The target is the bacterial translation repressor RelE, and the binder is a nanobody; residues are numbered sequentially along each chain.

Target sequence: MSYTVVLTNPAKKQIRKLPRSVQEQIIFMLEGLSEDPRPYHSTKLVGHQTAWRIKVGQYRVIYDIFDAELVVSVVRAAHRREVYR

Starting nanobody, the first baseline: QVQLQESGGGLEQPGGSLRLSCATSGVTFILHSMGWYRQAPGKQRELVATFKIYLGAEYADFVEGRFTISRDNAKNTVYLQMNGLRPEDTAVYYCHAAHYDRRSRERVDYWGQGTQVTVSS

Here is the predicted structure of the unmutated complex.
């Protein structure tokens, strides 16, 4: 059983602003999340019930995992200096 | 072996329309992007329109709403409907597809042979 990967509209806008090669690397990584939403190189975010982070080069992708619905929702993609805090 | 074959190019008048088709074969994996580039003589190849998995359709600014990319998954074919053609649209149009190979961790690009679009004045 695989997860459905969806992107929020803000996440789509953020990803479309990135260099084209980075966009394609993110898309490839997202395909992997449909089969395994918690790969060994991902990190659960402290203080969040569902949020996870994964690195793509200098960029960070933030997503929520909803196991009951089998959904991964990508909520943010930004340069590591800008992702939050 | 992925193969891309374009068709639908030709000579058209300004304001006219053409529909480009790109048939794909040999695909046993998910294509992360499919779309169209163009190259006019003496110019760099440039993106026209693309479908990206999860992100949907994207267009170059110069398209200005005149072109529409579409896909027929049942026929493994991507289309470019070109309306409002202008002389500056004259170029060879290439079908392009890409996937990211998990084993090599490299992007693999596939290109068609190209189809000539000529818009006369």
């Amino acid at each position: 059983m695989s997860y459905t990967v969806v992107l929020t509209n803000p996440a789509k806008k953020q990803i479309r602003k990135l260099p084209r090669s980075v966009q394609e690397q993110i898309i490839f990584m997202l395909e992997g999340l449909s089969e395994d939403p918690r790969p060994y190189h991902s990190t659960k975010l402290v203080g969040h019930q569902t949020a996870w982070r994964i690195k793509v080069g200098q960029y960070r992708v933030i997503y929520d995992i909803f196991d009951a619905e089998l959904v991964v929702s990508v909520v943010r993609a930004a340069h590591r200096r800008e992702v939050y805090r | 072996q992925v193969q891309l074959q374009e068709s639908g190019g030709g000579l058209e008048q300004p304001g006219g329309s053409l529909r480009l088709s790109c048939a794909t074969s040999g695909v046993t994996f998910i294509l992360h992007s499919m779309g169209w580039y163009r190259q006019a003589p003496g110019k760099q190849r440039e993106l026209v329109a693309t479908f990206k998995i999860y992100l949907g359709a994207e267009y170059a600014d110069f398209v200005e709403g005149r072109f529409t990319i579409s896909r027929d998954n049942a026929k493994n074919t991507v289309y470019l409907q070109m309306n409002g053609l202008r002389p500056e649209d004259t170029a060879v149009y290439y079908c392009h597809a890409a996937h990211y190979d998990r084993r090599s961790r490299e992007r693999v690009d596939y290109w068609g042979q190209g189809t000539q679009v000529t818009v006369s004045s």

Every structure and every effect on binding described here is computed by a model, not measured in a laboratory.

Problem: The first candidate carries two edits in CDR2, Y54L and L55P. In the baseline, Y54 lies against the target's V5 and L7, on strands, and I27, L30 and E31, on helices. Its neighbor L55 packs against K12, I15 and I27, while its backbone hydrogen-bonds to R16. What happens when both change?

Solution: The candidate scores far below the baseline, which stays as it is. Neither new side chain is placed with confidence, so no new contacts can be read. A likely factor is that proline has no backbone NH and is rigid, a poor match for a position whose backbone takes part in binding. The pair doesn't show how much each edit costs.

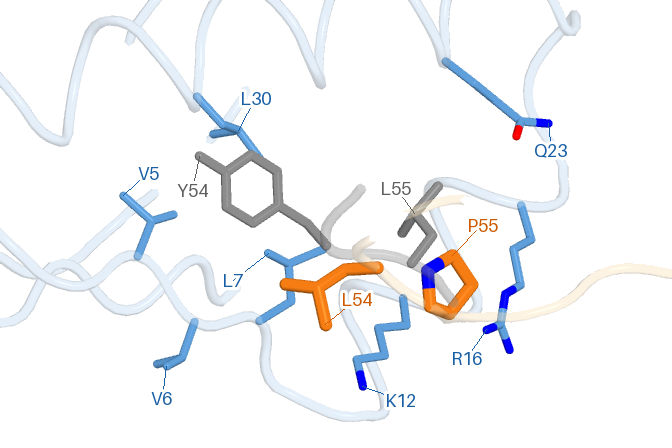
Y54L and L55P, laid onto the earlier design's pose, with the old side chains gray, the new ones orange and target residues V5, V6, L7, K12, R16, Q23 and L30 blue. Only one of the repeated predictions is pictured each time, with dashes for its possible hydrogen bonds; the text goes by what most predictions agree on, which may be fewer bonds.

Problem: R102, in CDR3, packs against the target's F28 and forms a salt bridge with E31. The next candidate makes one edit, R102M, which keeps a long side chain but removes its charge. Does the charge matter here?

Solution: By the model, this candidate is about as likely to bind as the baseline, which is kept. M102 still packs against F28, and the binder's Y100 now also touches E24. Perhaps the retained greasy contact, with that small gain, offsets the lost salt bridge.

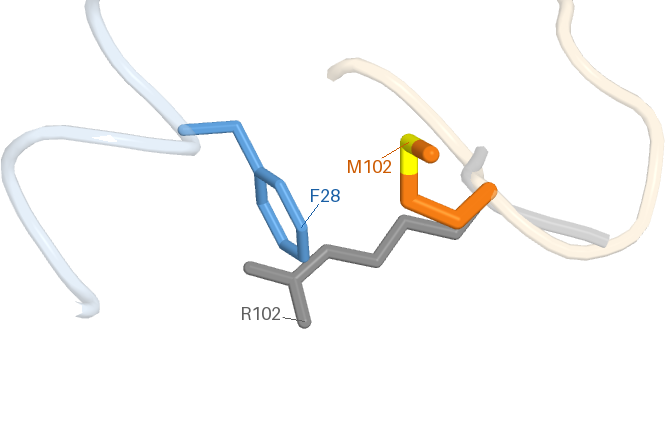
R102M beside target residue F28, with the old binder laid onto the new pose.

Problem: Now S33R, in CDR1, is paired with Y54R, in CDR2. S33 has no steady contact with the target; Y54 still covers V5, L7, I27, L30 and E31. How does a pair of arginines fare?

Solution: The pair is predicted to destabilize the complex, and the baseline stands. Neither arginine settles into a trustworthy position. At 54, a charged side chain probably suits the mostly hydrophobic surroundings poorly, but the two edits can't be separated here.

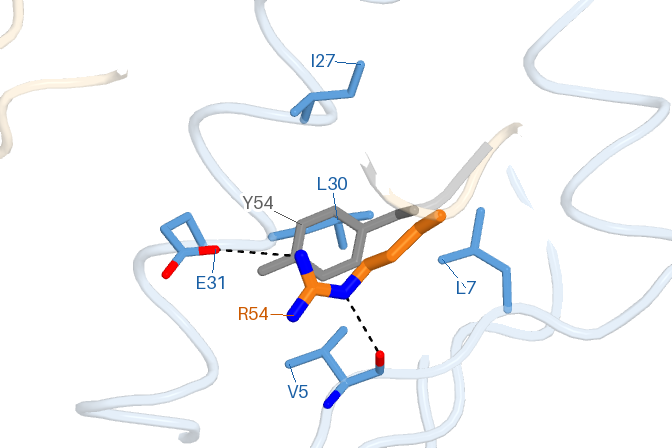
Y54R near target residues V5, L7, I27, L30 and E31.

Problem: R107, in CDR3, packs against the target's E24 and pairs with it in a salt bridge. The edit is R107H, to a shorter side chain that is often uncharged. Is the full charge needed?

Solution: The candidate scores level with the baseline, which doesn't change. H107 still packs against E24, though the salt bridge is gone. The remaining contact may be enough, suggesting that this charge pair adds little to the predicted binding.

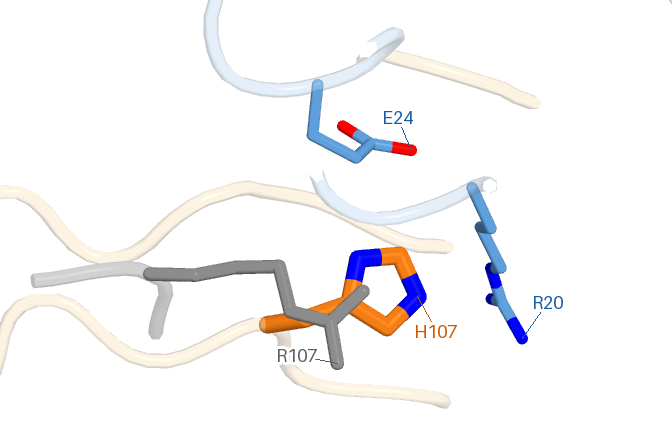
R107H near target residues R20 and E24.

Problem: Two CDR3 edits come together: Y100K and R107G. Y100 packs against the target's F28, and R107 holds E24 by packing and a salt bridge. What is left when one loses its ring and the other its whole side chain?

Solution: There is no clear change in predicted binding, so the baseline remains. K100 still packs against F28, while G107 has no steady contact. Elsewhere, the binder's I30 loses its contact with E31, and E58 loses both its packing and its salt bridge with R16. The contacts don't explain why so many losses cost so little.

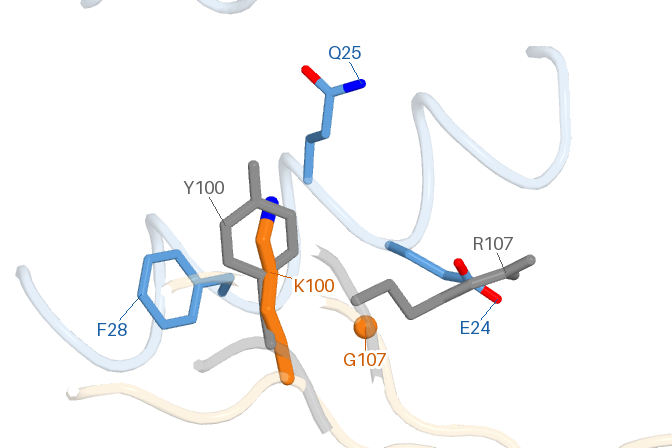
Y100K and R107G near target residues E24, Q25 and F28.

Problem: This candidate combines Y54F, in CDR2, with Y100I, in CDR3. Y54 sits among V5, L7, I27, L30 and E31, and Y100 packs against F28. The first edit removes only a hydroxyl; the second swaps an aromatic ring for a branched aliphatic chain. Which way does the balance tip?

Solution: The pair scores above the baseline, and both edits are carried forward. F54 keeps every contact of the tyrosine. I100 touches E24 and Q25 as well as F28, and the binder's R105 now reaches F28, although E58 no longer packs against R16. A fully nonpolar ring plausibly suits the greasy surroundings of position 54, but the gain belongs to the pair.

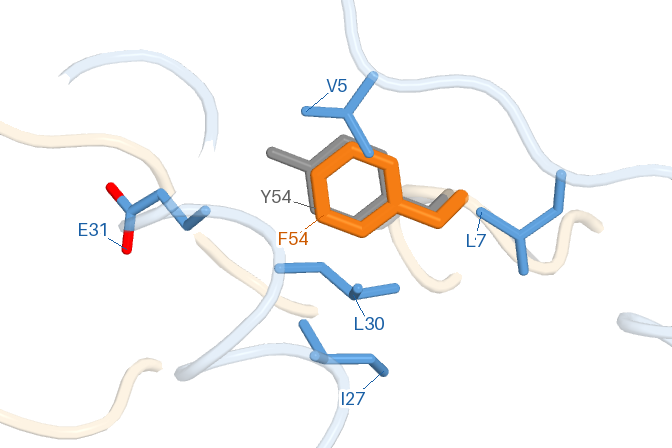
Y54F near target residues V5, L7, I27, L30 and E31.

Problem: With F54 and I100 in the baseline, the next edits are L55V and R102I. L55 packs against K12, I15 and I27 and offers its backbone to R16; R102 now makes only slight contact with F28. Can two branched side chains take over?

Solution: The candidate is computed to be strongly unfavorable, and the baseline holds. Neither replacement is modelled in a dependable position. Valine is shorter than leucine and may fill the space at 55 less well, but R102I could share the blame.

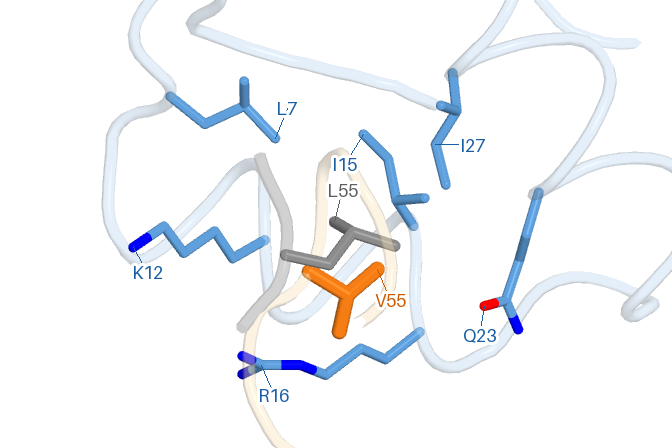
L55V, laid onto the earlier design's pose, near target residues L7, K12, I15, R16, Q23 and I27.

Problem: Two more CDR2 edits arrive together, G56K and E58V. G56 makes no steady contact, while E58 forms a salt bridge with the target's R20. One edit adds a positive charge and the other removes a negative one. How does this part of RelE respond?

Solution: The model makes this candidate far less likely to bind, and it is set aside. Neither new side chain has a reliable position. Charge offers a reasonable explanation: K12, R16 and R20 make this part of the target positive, so both edits push the wrong way.

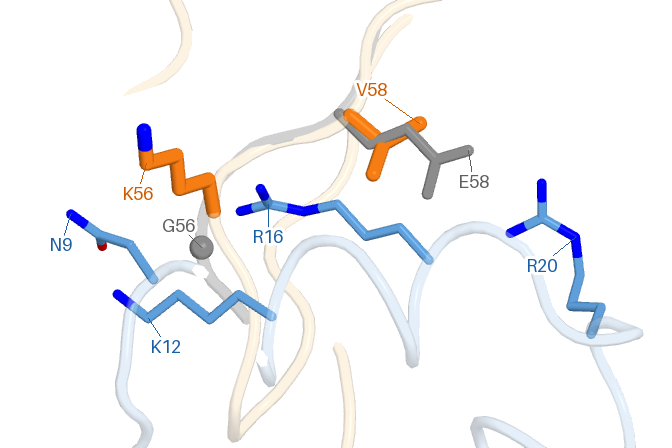
E58V and G56K, laid onto the earlier design's pose, near target residues N9, K12, R16 and R20.

Problem: S33R is now tried alone. In the baseline, S33 in CDR1 still has no steady contact with the target, whose acidic E31 lies nearby. Can a long, positive side chain make use of it?

Solution: The edit is predicted to destabilize the complex severely, so S33 stays. R33 has no confident placement, and no salt bridge can be claimed. Arginine's bulk may be hard to fit where a small serine sat.

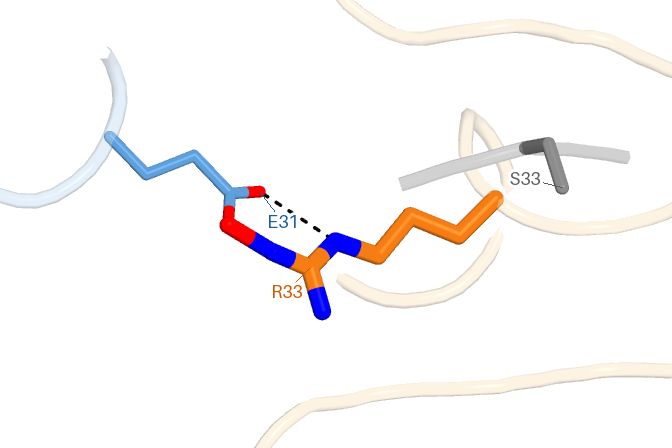
S33R near target residue E31.

Problem: H32, also in CDR1, packs against the target's I27 and F28 and hydrogen-bonds to E31. The edit H32S keeps a polar group but gives up the ring. Is that polar group enough?

Solution: This candidate scores below the baseline, which keeps its histidine. S32 makes only slight contact with I27 and E31, and the binder's I100 loses its contact with Q25. The likely reason is size: serine is too small to replace the histidine's packing.

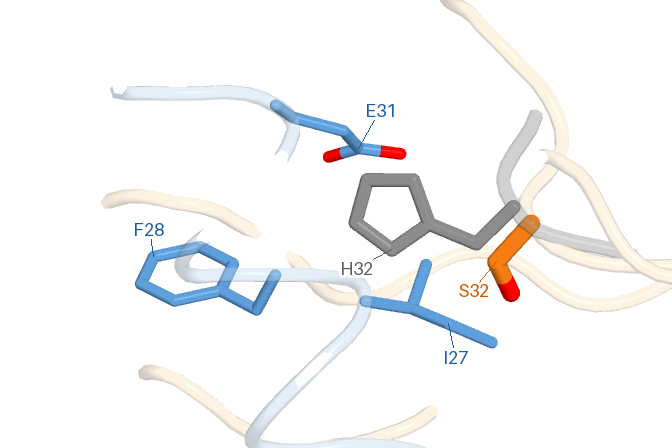
H32S near target residues I27, F28 and E31.

Problem: D101 sits in CDR3 without a steady contact of its own. The edit D101I trades its negative charge for a hydrophobic side chain. Does a greasy residue find something to hold here?

Solution: The edit is computed to be unfavorable, and D101 is retained. I101 only grazes F28, while H32 loses its packing against F28 and I100 its contact with Q25. The new side chain probably gains too little contact to repay those losses.

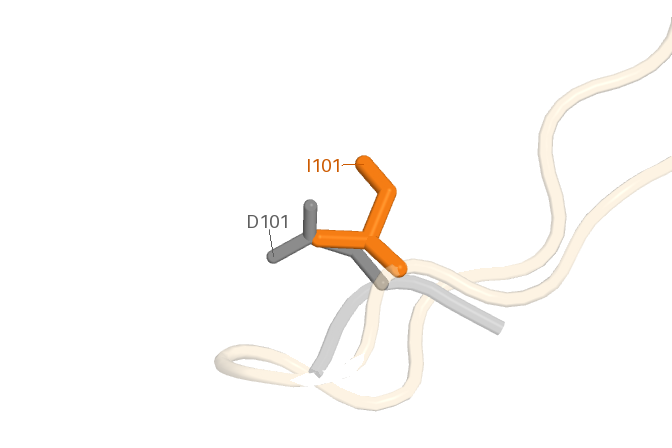
D101I, with no target residue close enough to be drawn.

Problem: I53, in CDR2, packs against the target's I27. The edit I53L keeps the same number of carbons and moves only the branch point. Can so small a change register?

Solution: It does: the candidate scores above the baseline, and L53 is carried forward. L53 still packs against I27, while I100 loses its contact with Q25. The listed contacts don't account for the gain; leucine's different shape may simply fit better.

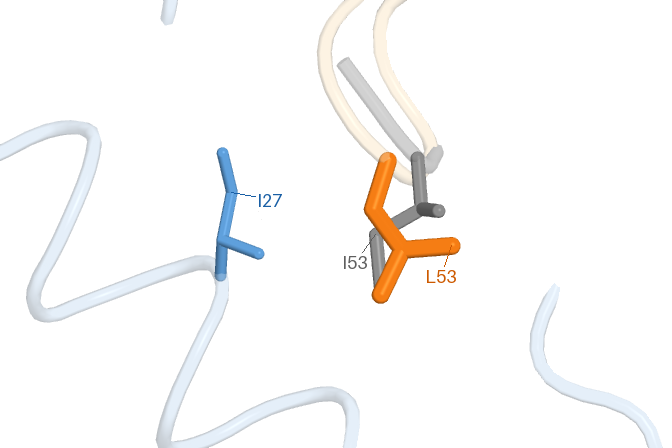
I53L near target residue I27.

Problem: E58 returns, this time alone, as E58N. In the current baseline this CDR2 residue makes only light contact with the target's R16 and Q23. Asparagine is polar but uncharged. Does it serve as well?

Solution: The model rates this candidate less likely to bind, so E58 remains. N58 has no steady contact with the target. With arginines close by, the loss of a negative charge is a natural explanation.

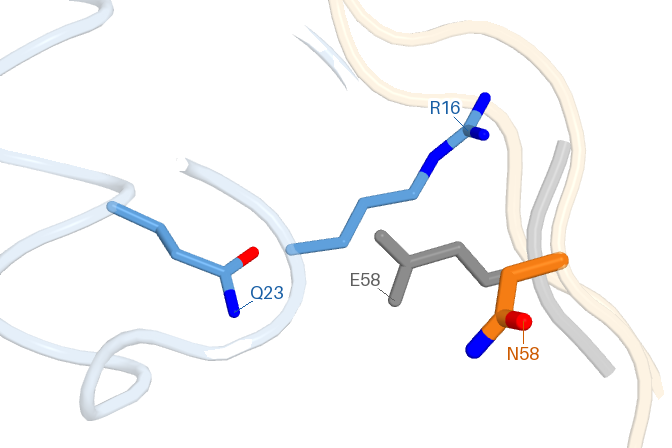
E58N near target residues R16 and Q23.

Problem: The next candidate joins I30T, in CDR1, with A98M, in CDR3. I30 packs against the target's E31; A98 touches nothing steadily. One edit shortens a hydrophobic side chain and makes it polar, the other extends a tiny one. What is the net effect?

Solution: The pair is predicted to stabilize the complex, and both edits join the baseline. T30 has only a faint contact with E31, but M98 now packs against E24 and H32 packs against E31. Methionine's added length probably helps by creating a contact where alanine had none, though the pair leaves I30T's share unknown.

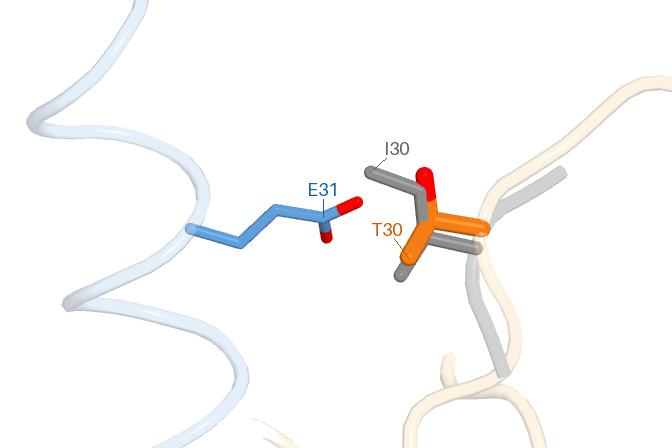
I30T near target residue E31.

Problem: K52, in CDR2, packs against I27 and hydrogen-bonds to Q23, but its positive charge lies close to the target's R20. H99, in CDR3, has no steady contact. The edits are K52L and H99R. Does removing one charge and adding another pay off?

Solution: The result is level with the baseline, which is left alone. L52 packs against R20 and I27, and R99 forms a salt bridge with E31. Relief from like charges and a new salt bridge may be balanced by the lost hydrogen bond to Q23.

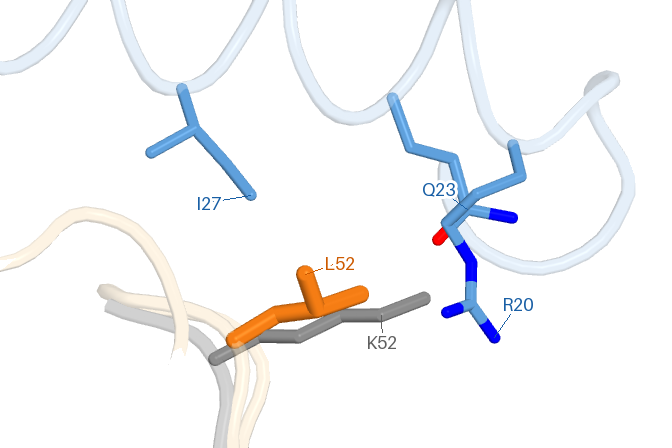
K52L near target residues R20, Q23 and I27.

Problem: S33R and H99R are now combined. In the baseline neither S33 nor H99 has a steady contact, and the target offers acidic residues at E24 and E31. Do two arginines find partners?

Solution: One does, yet the candidate scores far below the baseline and is dropped. R33 forms a salt bridge with E24, while R99 has no steady contact. M98 and I100 both lose their packing against E24. The new arginine may take E24 at their expense, a poor exchange.

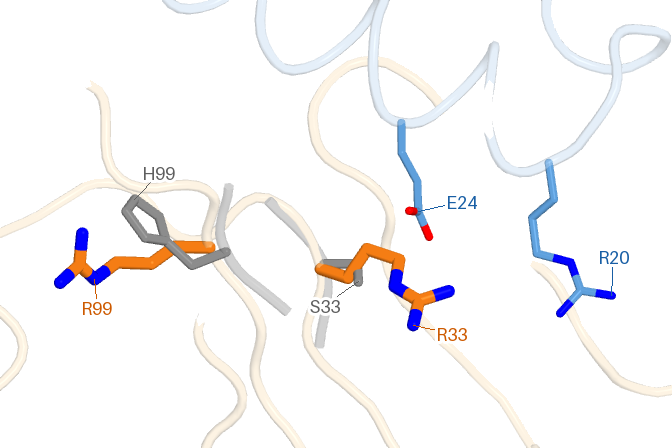
S33R and H99R near target residues R20 and E24.

Problem: What does S33R do by itself in the present baseline, where M98 and I100 both pack against E24? S33 still has no steady contact to lose.

Solution: The edit is computed to be highly unfavorable, and the baseline keeps S33. R33 forms a salt bridge with E31 this time, but M98 and I100 again lose E24. One salt bridge apparently doesn't repay the disruption that comes with so large a side chain.

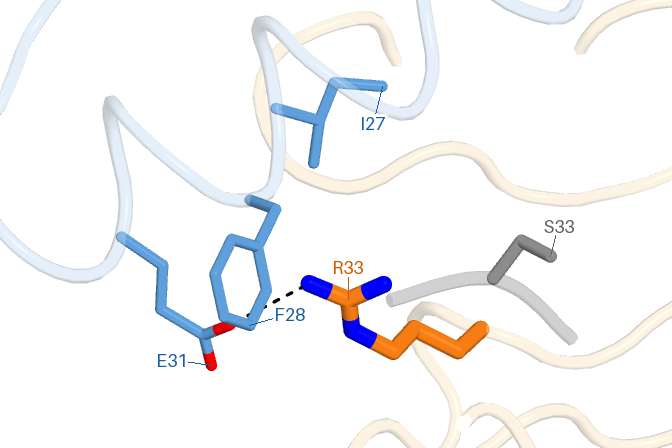
S33R near target residues I27, F28 and E31.

The overall best is therefore the baseline that carries Y54F, Y100I, I53L, I30T and A98M. It is predicted to bind far better than the starting nanobody.

Final nanobody: QVQLQESGGGLEQPGGSLRLSCATSGVTFTLHSMGWYRQAPGKQRELVATFKLFLGAEYADFVEGRFTISRDNAKNTVYLQMNGLRPEDTAVYYCHAMHIDRRSRERVDYWGQGTQVTVSS

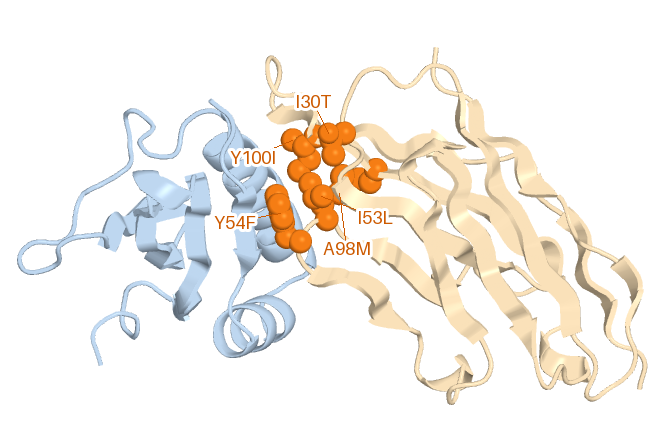
The whole final complex, with the target pale blue, the binder pale orange and the side chains that differ from the start shown as orange spheres.

What does RelE want from a binder at this site? The predictions favor a hydrophobic CDR2 center. Position 54 calls for a large aromatic side chain among V5, L7, I27 and L30; phenylalanine is in the best design, while leucine and arginine appear only in losing pairs. Leucine is favored at 53, against I27. It is also the safest choice at 55, where proline and valine both fall in losing pairs and the backbone bonds to R16.

Around that center, charge and size matter. Position 58 favors glutamate near R16 and R20, and added positive charge nearby looks risky. Position 32 favors histidine, which packs against I27 and F28 and hydrogen-bonds to E31. In CDR3, methionine at 98 and isoleucine at 100 supply contacts with E24, and isoleucine also meets F28, though each arrived with another edit.

Some positions seem forgiving. Methionine at 102 and histidine at 107 each score level with arginine, so those salt bridges look helpful at most. Lysine at 52 can apparently become leucine, at least alongside H99R.

The clearest warning concerns position 33: arginine loses in every setting tried, even when it finds an acidic partner, so a small serine is preferred. Isoleucine at 101 is also best avoided. A new contact is worth having, these predictions suggest, only if it leaves the existing ones in place.